Designing a minibinder against a DUF985 protein

A lone tryptophan sits among the strands, loops and short helical stretch that form this site on a DUF985 domain-containing protein from Alphaproteobacteria.

Target sequence: MTTAQEIVEKLDLAPHPEGGYYRRTYRHEDGVSGRAFASSIYYLIEQKSFALWHRVDADELWFWHAGAPAVIETGADTKADETHTMSMDLAAGHKPQLVIHGNTWQRIRSTGDWTLFSSVVSPEFTFETLDLHIEGRPADT

Starting binder, 88 residues: MKKATIIIRFPDGDIVEQTPLTPNIFKAIFAAAPEVREMMIEKGLLKEDETFTAYVKMKGEDEAEINMYPEDSPENEVIIDIKLKDVN

Here is the predicted structure of the unmutated complex.
Amino acid sequence: MTTAQEIVEKLDLAPHPEGGYYRRTYRHEDGVSGRAFASSIYYLIEQKSFALWHRVDADELWFWHAGAPAVIETGADTKADETHTMSMDLAAGHKPQLVIHGNTWQRIRSTGDWTLFSSVVSPEFTFETLDLHIEGRPADT
Amino acid sequence: MKKATIIIRFPDGDIVEQTPLTPNIFKAIFAAAPEVREMMIEKGLLKEDETFTAYVKMKGEDEAEINMYPEDSPENEVIIDIKLKDVN
């Protein structure tokens, strides 16, 4: 059975600051106002990965490749207005592709040991367009 | 390693500046939040058992603004600005 560590090594992934592992695979050389038309990454998430609500001002396309089904929550704020399950189990109503339009809050988790995606952002991902939401409950020790 | 300039602005007008070393912006953000929580508790802006919310607006690979507030008292909002510079 393929492990997350084997995938990290084979695809040359690095730790992602928000959790999981990633590597940029593409950046279009052309764009508008210095922002490329598109960029893409591999993204590997483990069940133990810390999930954060985030959004970008651009459309994001998720492509499920392998592993466990993944759950993606989306909303106009940092709570789930919709929930999507991604895998190749079409009979269960899952889908291997999801489009999240710009400025939509999203949070992703794997339902098993790991899930492998590609993510395309158009126009390209930049840190200037990234918002995060953190909730802290330090009293629970 | 990078040098972070962290400016913490409290609702009473107090300003605290810190200049720690950090490997990246996300490490700086995640380290700052619990430290500011403790400052808010000391100032009576946040109860010790109260949940806080922090919204982070990234401004680049090395810059972020954090709006941090108690869930039950959003008027006690603290604004945290973080900028990183390379050492060397």

Every structure and verdict here comes from computation, not from measurement.

The binder's third strand pairs with a target strand: its Phe52, Ala54, Val56 and Met58 make backbone hydrogen bonds to target Gly136, Ile134, Leu132 and Leu130, respectively. Its first helix adds Phe26 and Phe30. Each mutant carries swaps made in the running best binder, and they are kept only if the prediction improves.

We begin with E48V and E61R, both in loops. Binder Glu48 has no lasting contact, and Glu61 rests on target Phe127. The swaps are predicted to make the binder less sticky. Val48 only grazes target Pro138 and Arg61 still meets Phe127, so the contacts leave the loss unexplained.

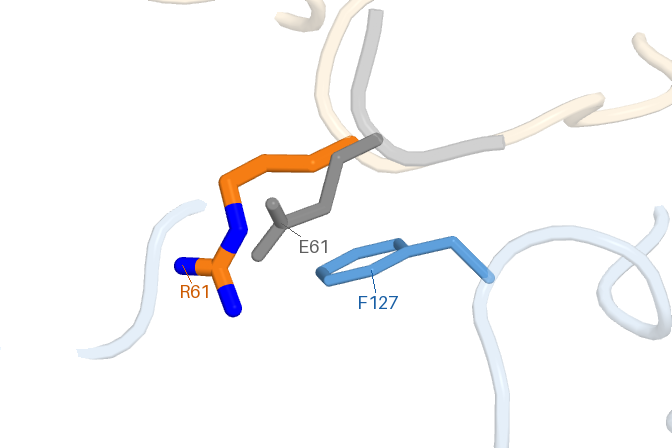
E61R beside target Phe127, with the old side chain gray, the new one orange and the target blue. Here and below, any dashes link polar atoms that lie close in one sampled model; a bond that most other predictions lack is treated as absent in the text.

Now take F30T and Y55Q. Binder Phe30 lies against target Leu52 and Ile134, while Tyr55 touches target Trp105 and His133 and hydrogen-bonds to Asp77 and Thr78. The predicted consequence is weakened binding. Thr30 loses steady contact and Gln55 merely brushes target Leu132. Smaller polar groups probably cannot cover the surfaces the rings did.

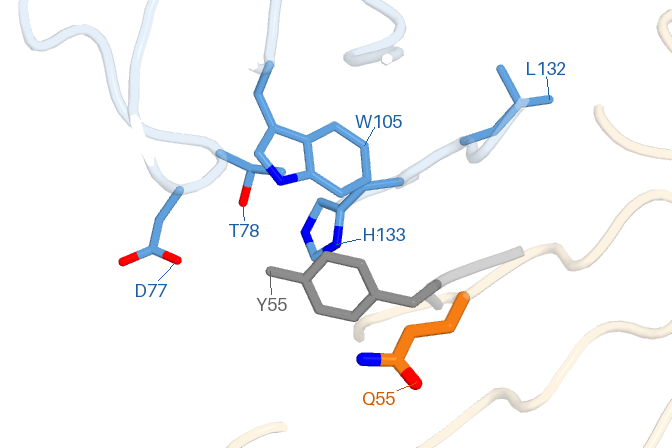
Y55Q with target Asp77, Thr78, Trp105 and His133.

T53Q and Y55W alter the pairing strand, where binder Thr53 and Tyr55 both touch target His133. Introducing them greatly raises predicted affinity, giving a new running best. Gln53 hydrogen-bonds to target His133 and Glu135, while Trp55 gives up the tyrosine's hydrogen bonds and lies against target Thr78, Trp105 and His133. Longer polar reach, a broader ring or both may be responsible.

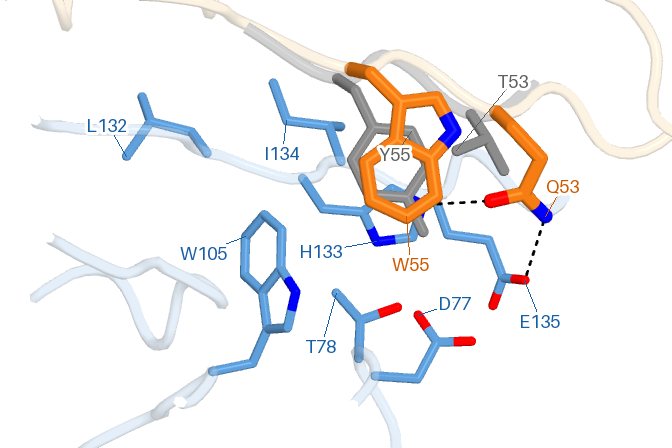
T53Q and Y55W with target Thr78, Trp105, His133 and Glu135.

F30D and V56M replace binder Phe30, now against target Phe50, Leu52 and Ile134, and Val56, on target Leu132. They are expected to weaken the complex greatly. Met56 keeps valine's contacts, but Asp30 holds none. A carboxylate is probably a poor cover for this hydrophobic patch.

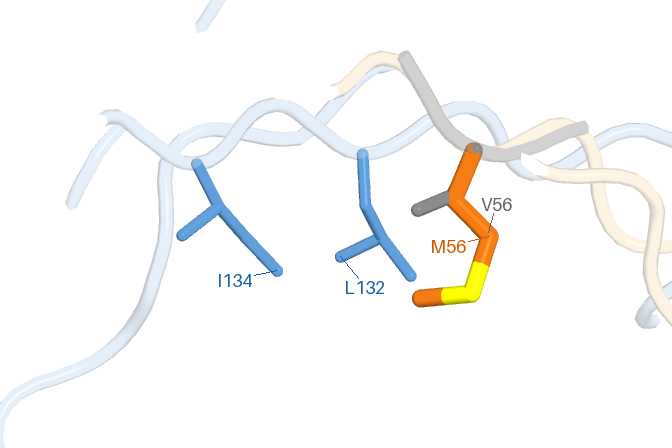
V56M with target Leu132 and Ile134.

F26I and R37Y change the helix. Binder Phe26 nestles among target Pro17, Glu18, Phe127, Leu130 and Leu132; Arg37 has no stable partner. This mutant is predicted to be far less able to bind. No reliable bound arrangement emerges, so it is only a guess that the short, branched isoleucine fits badly.

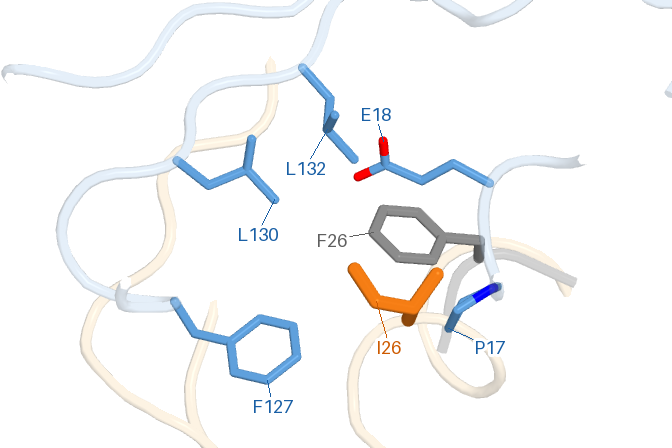
F26I with target Pro17, Glu18, Phe127, Leu130 and Leu132.

Consider A33L and K59R. Binder Ala33, in the helix, makes no regular contact, and Lys59, in the strand, skims target Glu128. Computed affinity increases over the running best, and both swaps are kept. Leu33 reaches target Ile134 while Arg59 remains peripheral, suggesting a gain from hydrophobic burial, though neither swap is tested alone.

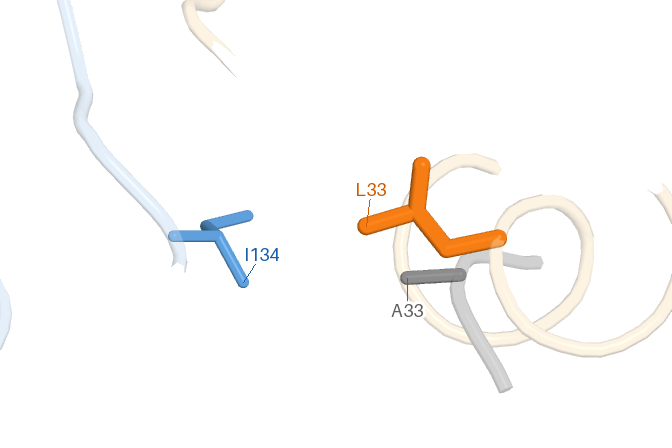
A33L with target Ile134.

Q53H and W55Y revisit binder Gln53, bonded to target His133 and Glu135, and Trp55, against target Thr78, Trp105 and His133. As modelled, they render the binder about as sticky as before and are not kept. His53 retains the His133 bond, and Tyr55 keeps the packing while bonding to target Asp77 and Thr78. The pairs seem to do similar work.

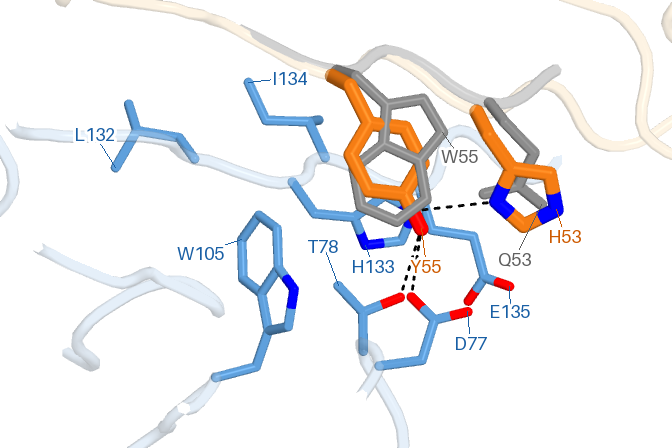
Q53H and W55Y with target Asp77, Thr78, Trp105, His133 and Glu135.

K57N and G60N lie farther along the strand. Binder Lys57 grazes target Leu130 and Asp131, and Gly60 grazes target Phe127 and Glu128. The computed consequence is much weaker binding. Both asparagines make only faint contact, and binder Met58 loses its backbone bond to Leu130. Replacing flexible glycine may distort the end of the strand.

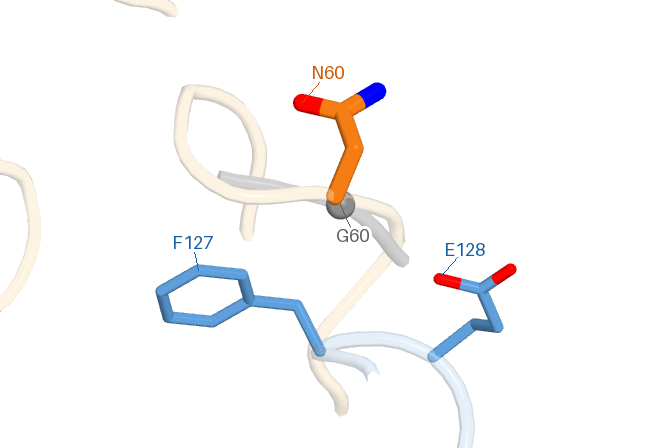
G60N with target Phe127 and Glu128.

T51F and W55V replace binder Thr51, in a loop against target Glu135, and Trp55, against target Thr78, Trp105 and His133. Introducing them lowers predicted affinity. Phe51 spreads over target Glu135, Arg137 and Pro138, but Val55 falls short of Trp105. The added loop contact apparently cannot repay that loss.

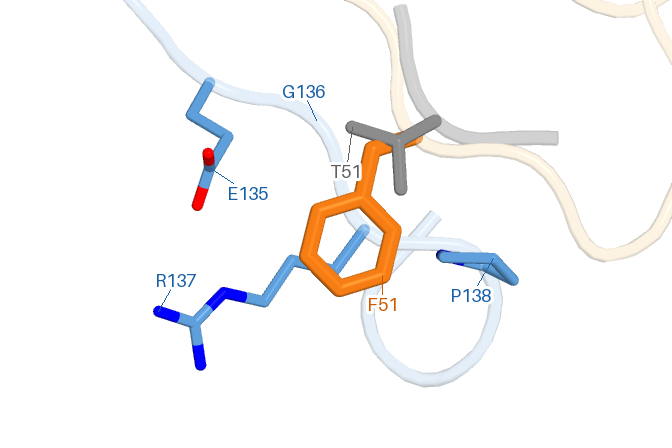
T51F with target Glu135, Gly136, Arg137 and Pro138.

F26R and W55L remove the binder's rings beside target Pro17 and Trp105, respectively. They are expected to strengthen the complex, and this mutant becomes the running best. Arg26 hydrogen-bonds to the backbone of target Pro17, Glu18 and Phe50 and leans on Pro17 and Leu52. Leu55 meets target Trp105 and Asp131, while binder Ile25 and Met58 also settle against Pro17. Arginine's long chain and donor-rich tip plausibly suit these loop carbonyls, though leucine may share the credit.

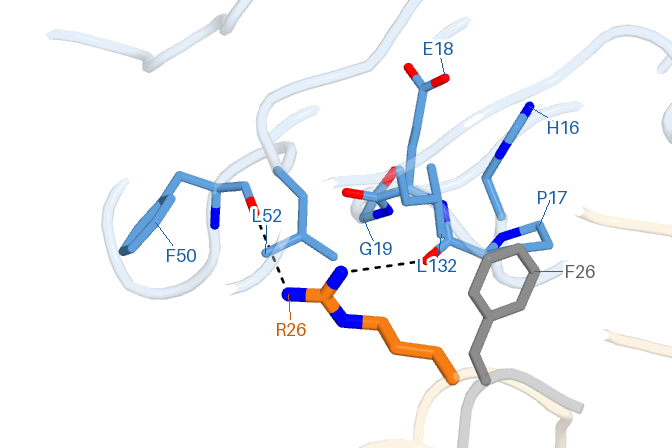
F26R with target Pro17, Glu18, Phe50 and Leu52.

Next come F52Y and R59N. Binder Phe52 pairs with and covers target Gly136, and Arg59 brushes target Glu128. The mutant is predicted to be less able to bind. Tyr52 keeps the same contacts and Asn59 stays marginal. Binder Arg26 slips off target Leu52, but binder Gly60 gains a bond to Glu128, so no clear cause emerges.

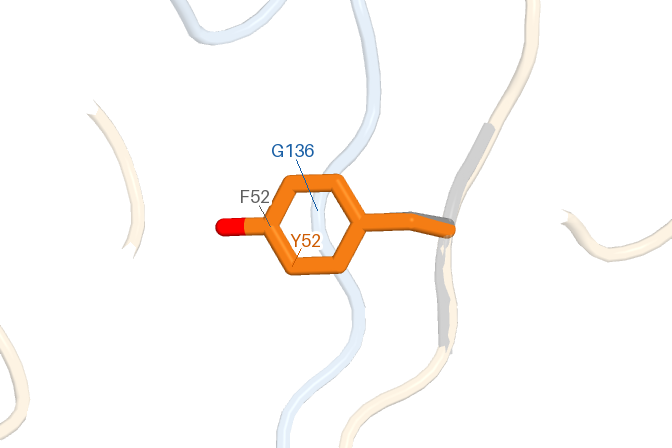
F52Y with target Gly136.

V56E and K57H change binder Val56, on target Leu132, and Lys57, loosely beside target Leu130 and Asp131. Computed affinity falls far below the running best. Glu56 keeps the strand pairing and His57 bonds to Asp131, but binder Arg26 loses its bonds to target Glu18 and Phe50. Pressing a charge against target Leu132 and Ile134 is probably costly.

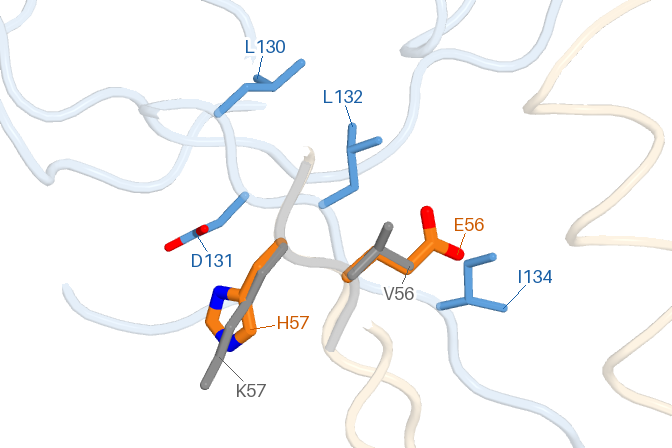
V56E and K57H with target Leu130, Asp131, Leu132 and Ile134.

G60R and E71K replace binder Gly60, lightly touching target Phe127 and Glu128, and loop residue Glu71, near the like-charged target Glu135. They leave the modelled binder roughly as sticky and are not kept. Lys71 forms a salt bridge with Glu135 but approaches target Arg137, perhaps trading one repulsion for another. Arg60 just skims Phe127, and its tolerance argues against glycine being essential there.

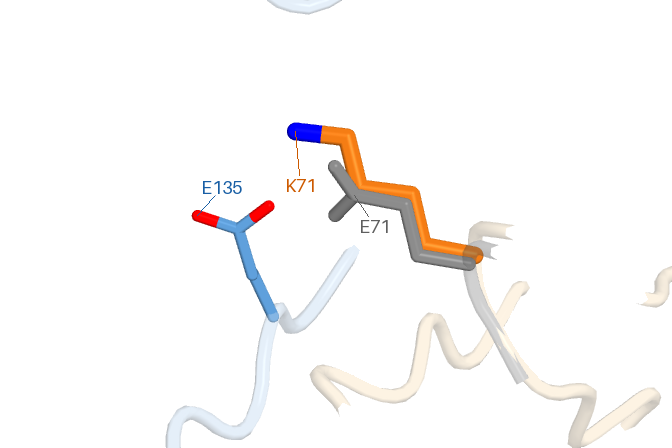
E71K with target Glu135.

Turn to M58L and E61Y. Binder Met58 touches target Pro17, Phe127 and Leu130, and Glu61 shares Phe127. The predicted consequence is greatly weakened binding. Tyr61 bonds to target Tyr22, but Leu58 shifts to target Leu132, losing both packing and backbone pairing with Leu130. Binder Arg26 also loses its Pro17 bond, and Leu55 leaves target Trp105. Unbranched methionine may fit this space better.

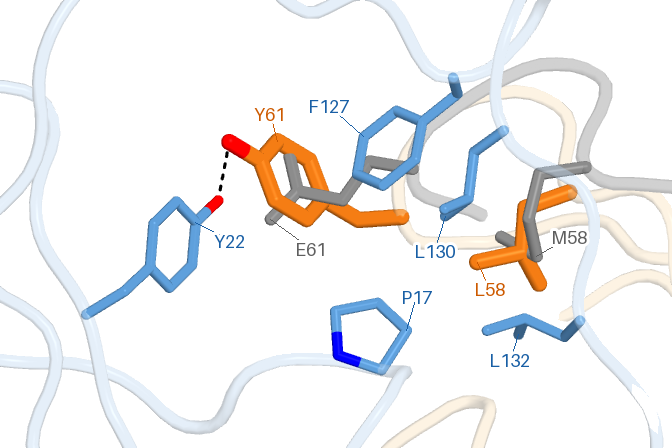
M58L and E61Y with target Pro17, Tyr22, Phe127, Leu130 and Leu132.

R59Y and E61Q alter binder Arg59, at the fringe of target Glu128, and Glu61, on target Phe127. Introducing them sharply lowers predicted affinity. Tyr59 hardly engages, Gln61 bonds to target Tyr22, and binder Lys57 gains a salt bridge with target Asp131. Binder Met58 again parts from target Leu130, which probably outweighs those gains.

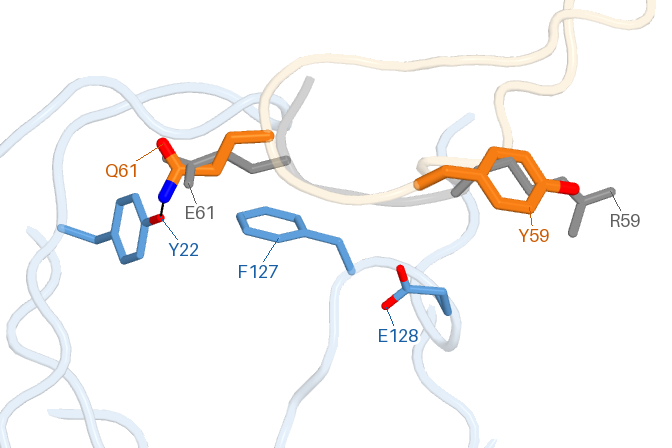
R59Y and E61Q with target Tyr22, Phe127 and Glu128.

F52T and L55W replace binder Phe52, over target Gly136, and Leu55, against target Trp105 and Asp131. They are expected to weaken the complex. Thr52 adds a hydrogen bond to Gly136 but no longer covers it, Trp55 trades Asp131 for target Thr78 and His133, and binder Gln53 loses packing against target Glu135. Losing a flat ring over glycine may matter, though the swaps cannot be separated.

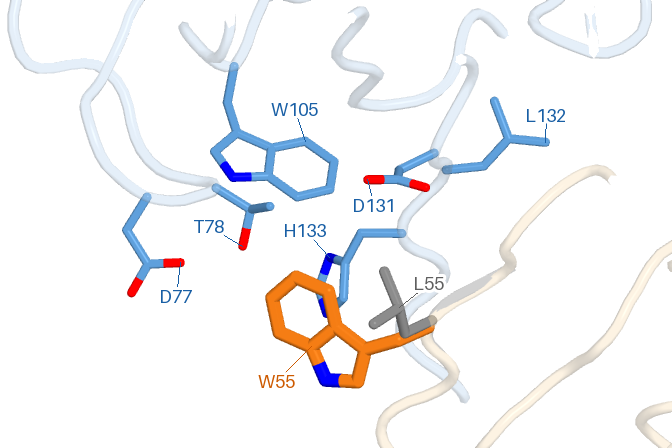
L55W with target Thr78, Trp105, Asp131 and His133.

The best design overall carries F26R, A33L, T53Q, Y55L and K59R. Its interface is modelled with confidence, and it is predicted to bind far better than the start.

Final sequence: MKKATIIIRFPDGDIVEQTPLTPNIRKAIFAALPEVREMMIEKGLLKEDETFQALVKMRGEDEAEINMYPEDSPENEVIIDIKLKDVN

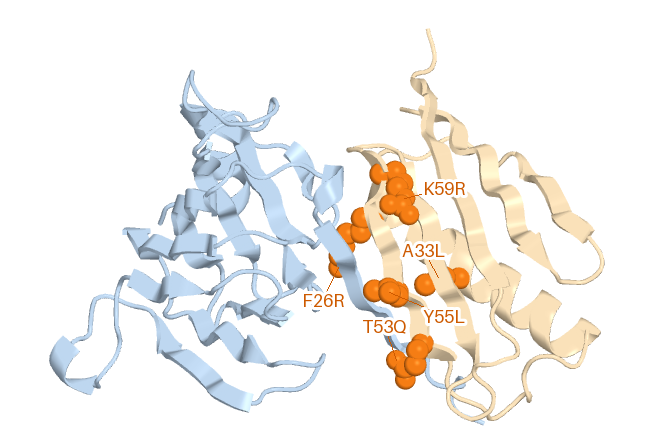
The final complex, with the target pale blue, the binder pale orange and the side chains that differ from the start as orange spheres.

The predictions favor a binder strand paired along the target from Leu130 to Gly136; every mutant that loses the Leu130 backbone bond fares far worse. On that binder strand they favor phenylalanine at 52, a hydrogen-bonding side chain at 53 that reaches target His133, leucine or an aromatic at 55 that reaches target Trp105, valine at 56 and methionine at 58. On the binder helix they favor arginine at 26 to engage the target's loop backbone, and large hydrophobic groups at 30 and 33 around target Ile134.

They disfavor small polar or charged groups at binder position 30, a negative charge at 56 and a short side chain at 55, and no mutant replacing binder Glu61 matches its parent. Because the swaps come in pairs, these preferences are inferences, but together they suggest that an extra polar contact at the rim seldom repays lost packing or broken strand pairing.